# Side-chain swaps in a nanobody against a papain-like amidase

The target is a permuted papain-like amidase of the YaeF/YiiX, C92 family, from Chitinibacteraceae.

Target sequence, possibly a single domain: MEGQVKRLSVKAGAAALMACACFLLYSVWTSRDDPSAEGALYQAIQQNSLPNGALIFRRGKGTEAGAVVIAERNGLWSHVGLIASGPHGVTVIHAVPAEEEGKPDVVKEDSLEYFLAKERATNAAVMRVKGVGEKEAETVVKAARRMIGMPFGIHPDAADAKGEIYCTTLVETAWKTAGIALTNQRDIINMPFVGGAYLLPDTLAASELLVPVSSKHTME

Starting nanobody, numbered sequentially along the chain: QVQLQESGGGLEQAGDSLRLSCAASGLTIRYYSMGWFRQAPGKEREFVAYISATSQHIYYTNSVKGRFTISRDNAKNTVYLQMNSLKPEDTAVYYCARVFGLPSGSGIPGARNWGQGTQVTVSS

All structures and binding effects described here are computed predictions, and none is a measurement.

## The CDR loops near target E164, Y198 and P104

Trial 1 makes the binder swaps S52T and S55G, and the variant's predicted grip on the target loosens sharply. The comparison is always with the reference, meaning the best design so far, which here is the starting nanobody.

Both positions lie in CDR2. Binder S52 hydrogen bonds to target E164, while binder S55 only grazes it. The variant cannot be placed reliably on the target, so its new contacts are unknown. Threonine keeps a hydroxyl, but its added methyl may turn that group away from the carboxylate, and glycine may make the loop too flexible. Either swap could be responsible, and neither is kept.

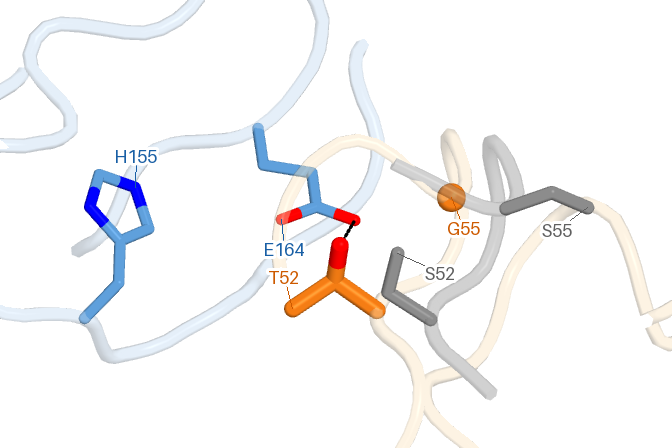
Binder swaps S52T and S55G beside target H155 and E164, with old side chains in gray, new ones in orange and target residues in blue. Only one of the repeated predictions is pictured each time, with dashes for its possible hydrogen bonds; the text goes by what most predictions agree on, which may be fewer bonds.

Trial 2 pairs T54K in CDR2 with L102F in CDR3. Under these swaps, the interface is predicted to become much weaker. Binder T54 rests against target G163 and E164, and it hydrogen bonds to that glutamate through both backbone and side chain. Binder L102 sits among target I154, V194 and Y198.

No dependable bound structure emerges. Lysine might seem a natural partner for glutamate, but it trades a short, well-placed hydroxyl for a long, mobile chain. Phenylalanine may be too broad for the space leucine fills. The effects cannot be separated, and the reference stands.

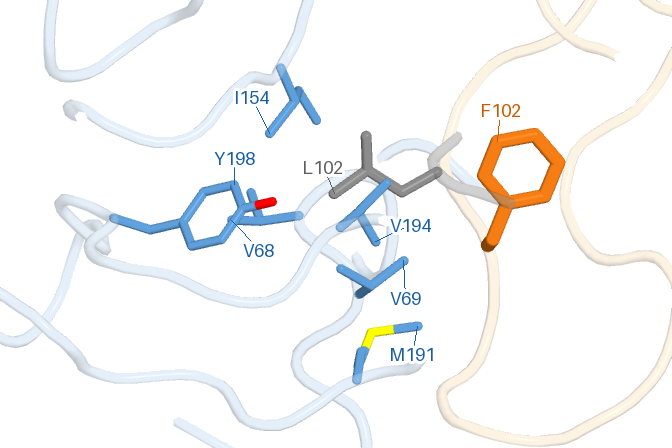
L102F, laid onto the earlier design's pose, among target V69, I154, M191, V194 and Y198.

Trial 3 turns to CDR1. If you make Y31P and Y32L in this binder, predicted binding goes down steeply. Binder Y31 lies against target P104, and binder Y32 contacts target P104 and D105 while hydrogen bonding to the backbone of target K103. Aromatic faces pack well against proline rings, and this pair of swaps removes them along with the hydroxyl at position 32. The new proline could also bend the loop. These are inferences, since the variant's placement is uncertain. Both swaps are dropped.

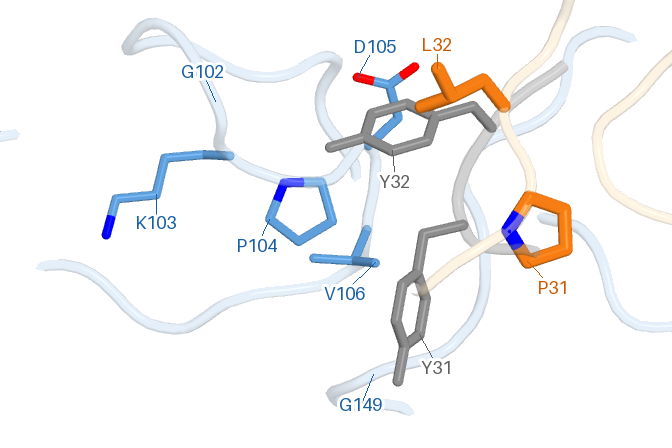
Y31P and Y32L facing target K103, P104 and D105.

## Around target H155 and V194

Trial 4 tests Y59A in CDR2, and the modelled grip on the target loosens greatly. Binder Y59 hydrogen bonds to target H155 and leans on target V194, whereas alanine only brushes target F193. The losses spread: binder Y50 stops packing against target H155, binder H57 loses its hydrogen bond to it, and binder V2 leaves target E101. A large ring at position 59 thus appears to support its neighbours as well as make its own contacts. The reference keeps tyrosine.

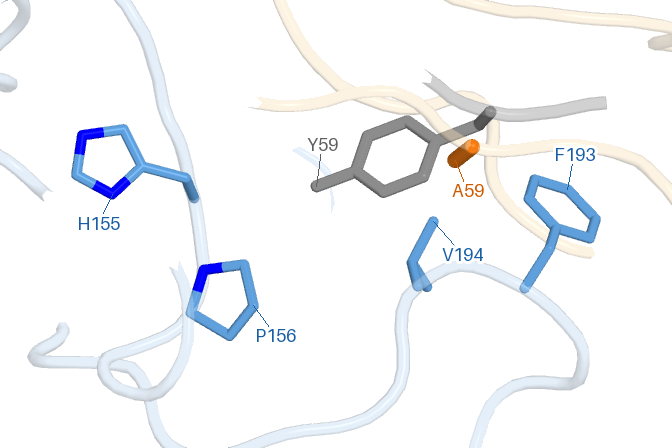
Y59A near target H155, P156, F193 and V194.

Trial 5 is P103V in CDR3. Under this swap, the interface is expected to become neither clearly stronger nor clearly weaker. Binder P103 touches target V194, and valine touches the adjacent F193 instead. Binder F100 trades target T63 for E64, binder R112 gains a salt bridge to that same glutamate, and binder H57 loses contact with target A159. Gains and losses seem to cancel, suggesting that another small nonpolar residue can serve here. With no advantage, the swap is not carried forward.

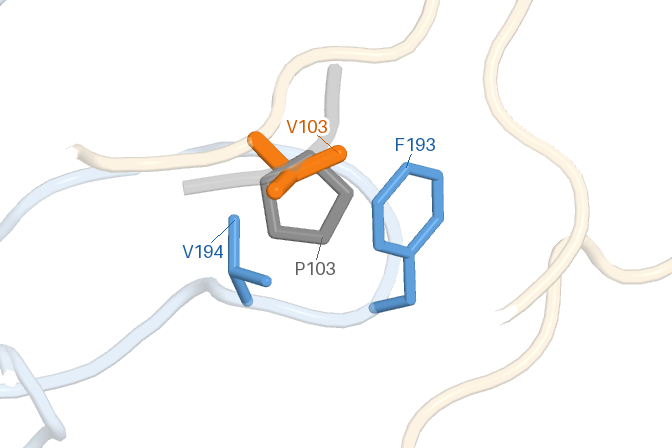
P103V next to target F193 and V194.

Trial 6 combines Y50F and L102Y. If you make both swaps, computed binding goes far down. Binder Y50, in CDR2, lies against target H155, and phenylalanine preserves its ring without the hydroxyl. Tyrosine at binder position 102 brings bulk and a polar tip to the largely hydrophobic patch of target I154, V194 and Y198. Crowding there would agree with trial 2, but both trials carry a second swap and neither yields a trustworthy complex. The reference is unchanged.

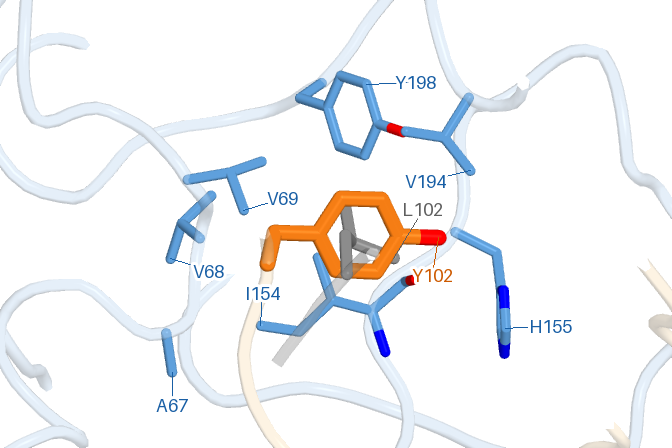
L102Y, superimposed on the earlier design's pose, with target I154, H155, V194 and Y198.

Trial 7 makes Y32P and L102Q, and the variant's predicted grip loosens severely. Proline cannot reproduce the reach of binder Y32 to the backbone of target K103. Glutamine is near leucine in size, but it would put an amide against target I154 and V194, whose side chains offer no hydrogen-bond partner. Both explanations are plausible, and without a settled binding position neither can be checked. The pair is discarded.

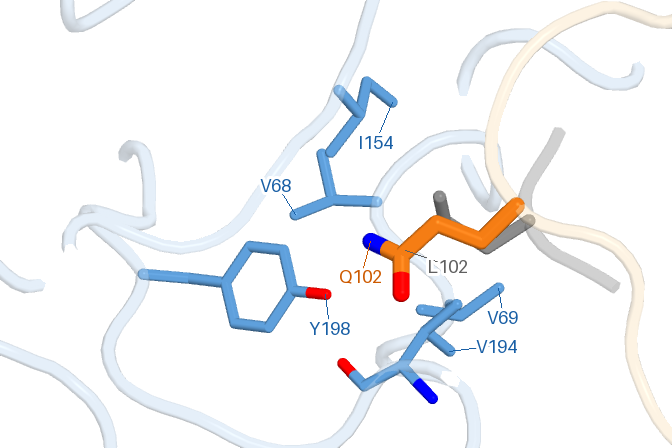
L102Q, overlaid on the earlier design's pose, near target V69, I154, V194 and Y198.

Trial 8 introduces Y31F and Y59W. Under these swaps, the interface is predicted to become stronger. Binder F31 keeps the contact with target P104 and adds a backbone-to-backbone hydrogen bond with target D105. Binder W59 gives up tyrosine's hydrogen bond to target H155 and instead packs against both that histidine and target V194. Meanwhile, binder Y50 gains a hydrogen bond to target H155, and binder H57 parts from target A159.

The broader indole ring plausibly covers this surface better while a neighbour takes over the polar role, although this trial alone cannot assign credit. The design with F31 and W59 becomes the reference.

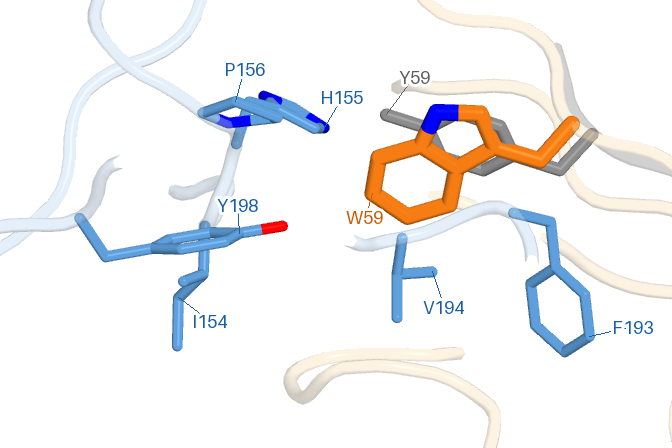
Y59W beside target H155, P156, F193 and V194.

## The CDR3 leucine and the rings of CDR1 and CDR2

Trial 9 tests L102I. If you make this swap in the new reference, predicted binding drops sharply. Binder L102 now contacts target I154 and Y198, while the isoleucine variant finds no convincing position on the target. The two side chains match in size and are similarly hydrophobic, but isoleucine branches closer to the backbone. Shape therefore seems to matter at this site, and leucine stays.

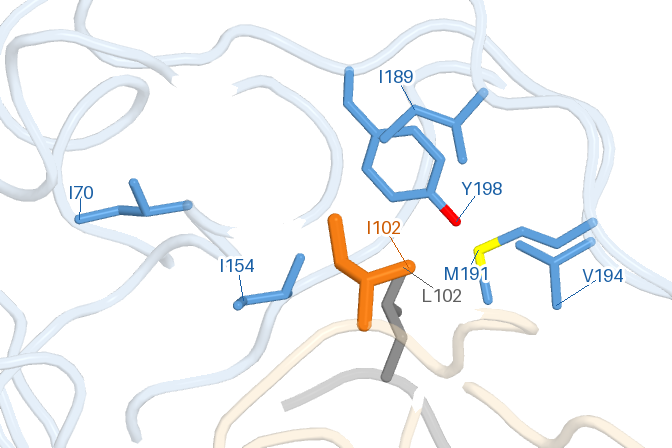
L102I among target I70, I154, V194 and Y198.

Trial 10 is H57E in CDR2, and the computed grip on the target becomes far looser. Binder H57 sits against target H155 and hydrogen bonds to it and to target E164. Glutamate would bring a negative charge close to the target's own carboxylate. Repulsion is a reasonable inference, though the modelled complex is too uncertain to show it. The swap is rejected.

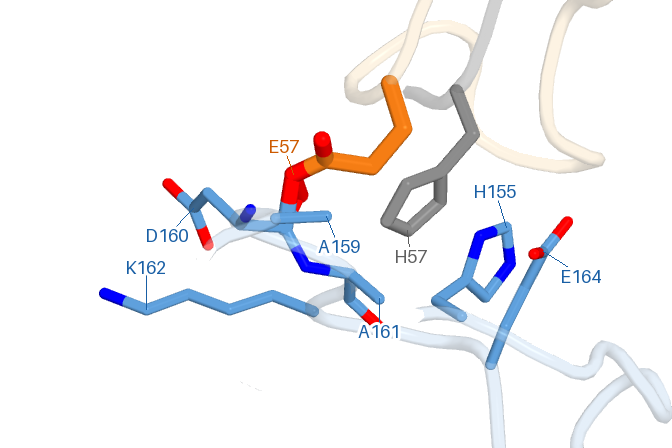
H57E near target H155, D160, A161 and E164.

Trial 11 is W59Y, which restores the starting residue while keeping binder F31. Under this swap, the interface is expected to become weaker. Tyrosine recovers its hydrogen bond to target H155 and still touches target V194. However, tryptophan's packing against the histidine disappears, as do the hydrogen bonds to it from binder Y50 and H57. This isolates a benefit of W59 when F31 is present, but leaves open whether F31 helps on its own. The reference retains tryptophan.

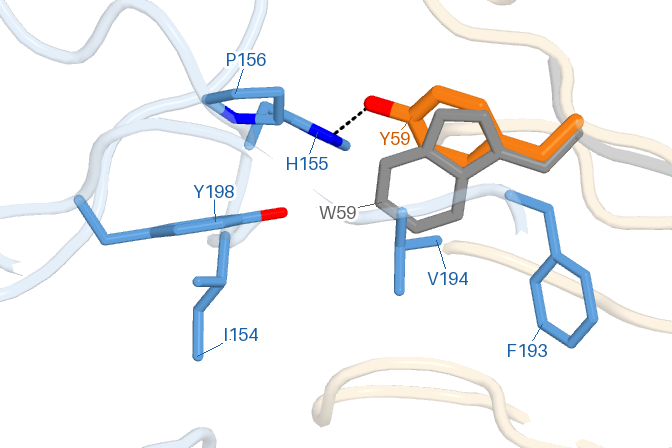
W59Y with target H155, P156, F193 and V194.

Trial 12 tests F31K in CDR1. If you make this swap, modelled binding goes down by a wide margin. Binder F31 covers target P104 and bonds through its backbone to target D105, but no reliable contacts can be read for lysine. Although lysine has the same backbone groups and a charge opposite to aspartate's, it has no flat face to offer the proline. As trial 3 also suggests, the ring is probably what counts. F31 remains.

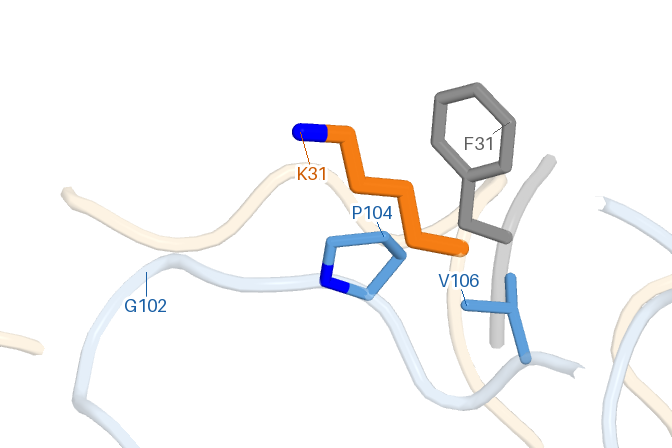
F31K beside target G102, P104 and V106.

Trial 13 makes L102M, and the variant's predicted grip loosens greatly. Methionine keeps the contact with target Y198 but touches target V194 in place of I154. The nanobody also shifts on the target, bringing binder Y32 against target K103 and binder H57 against target A159, and these additions do not compensate. A flexible, unbranched chain may seat the loop less precisely than leucine's forked tip. A need for that particular nonpolar shape fits every swap tried at position 102, and leucine is retained.

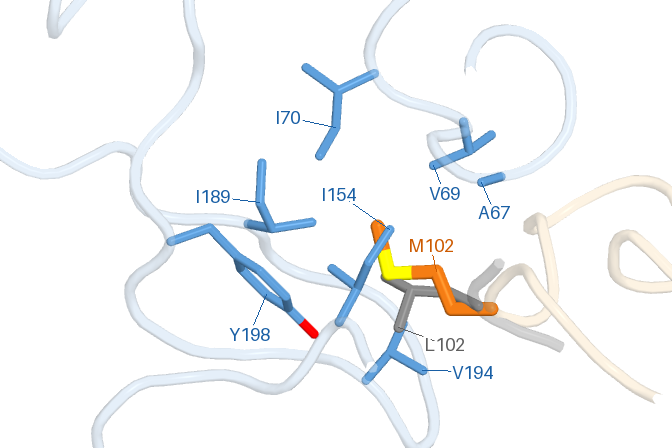
L102M surrounded by target I70, I154, V194 and Y198.

## CDR2 beside target E164

Trial 14 pairs A53S in CDR2 with P109L in CDR3. Under these swaps, the interface is predicted to become much weaker. Binder S53 keeps alanine's backbone hydrogen bond to target E164 and adds another from its side chain, but loses the contact with target P151. Binder L109 settles against target I70, which proline hardly reaches. Elsewhere, binder S52 no longer packs against target E164, and binder H57 loses its hydrogen bond to target H155.

An extra hydroxyl may disturb a glutamate already well supplied with partners, or removing proline may relax CDR3. The contacts do not readily explain so large a loss, and neither swap is kept.

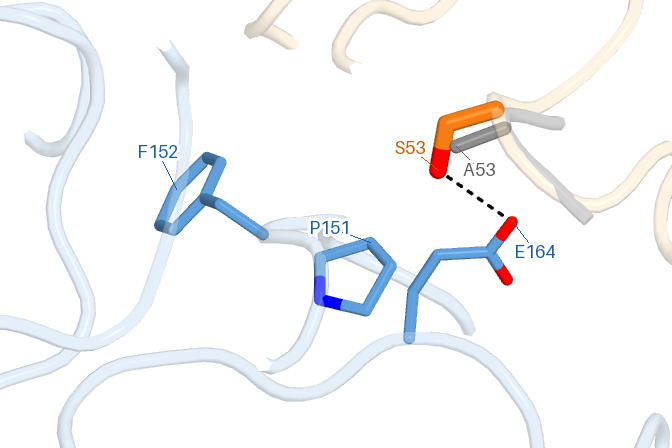
A53S next to target P151, F152 and E164.

Trial 15 tests H57V. If you make this swap in the binder, predicted binding goes up. Valine gives up histidine's hydrogen bonds to target H155 and E164, and it nestles against target H155 and A161. Binder framework residues T61 and N62 also come into contact with target F193.

Hydrogen bonds at an interface replace bonds to water, so those of binder H57 may bring little net benefit. A compact nonpolar side chain may allow a closer fit, without the charge that glutamate brings in trial 10. V57 joins the reference.

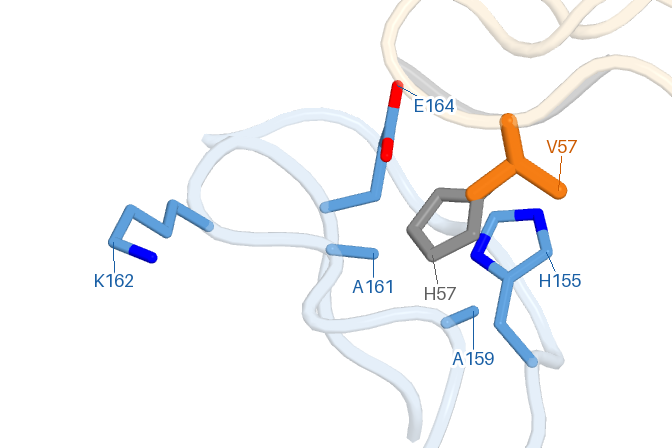
H57V beside target H155, A159, A161 and E164.

## The whole interface

The best design overall carries Y31F, H57V and Y59W, and it is predicted to bind far better than the starting nanobody, with a confidently modelled interface.

Final sequence: QVQLQESGGGLEQAGDSLRLSCAASGLTIRFYSMGWFRQAPGKEREFVAYISATSQVIWYTNSVKGRFTISRDNAKNTVYLQMNSLKPEDTAVYYCARVFGLPSGSGIPGARNWGQGTQVTVSS

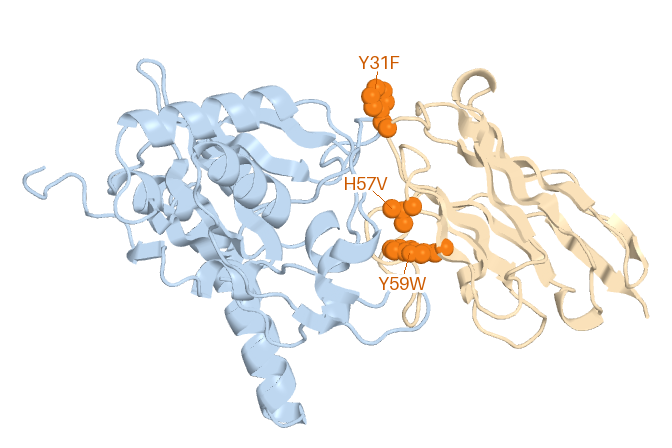
The final complex, with the target in pale blue, the binder in pale orange and the side chains from Y31F, H57V and Y59W as orange spheres.

In CDR1, the predictions favor aromatic rings at binder positions 31 and 32 against target P104, with binder Y32 also bonding to the backbone of target K103. The backbone bond that binder F31 gains in trial 8 is absent from the final model, while its packing persists. Nearby, binder R98 of CDR3 forms a salt bridge with target D105.

In CDR2, they favor the small residues S52, A53 and T54, which hydrogen bond to target E164. Around target H155, they favor binder Y50 as a hydrogen-bond partner, a compact nonpolar valine at 57, and a broad tryptophan at 59 that also reaches target P156 and V194.

In CDR3, they favor leucine at 102, which lies against target I70, V194 and Y198 in the final model, while position 103 accepts proline or valine. Binder F100 meets target T63 and P97, and binder framework residues F47, T61 and N62 meet target F193, though no trial changes these residues.

The predictions argue against alanine at binder position 59, lysine at 31, glutamate at 57 and even conservative replacements for L102. Prolines in CDR1 and changes at positions 52 to 55 also look unfavorable, although that evidence comes only from paired swaps. Overall, they favor closely fitting nonpolar and aromatic side chains, with the small polar cluster at target E164 left intact.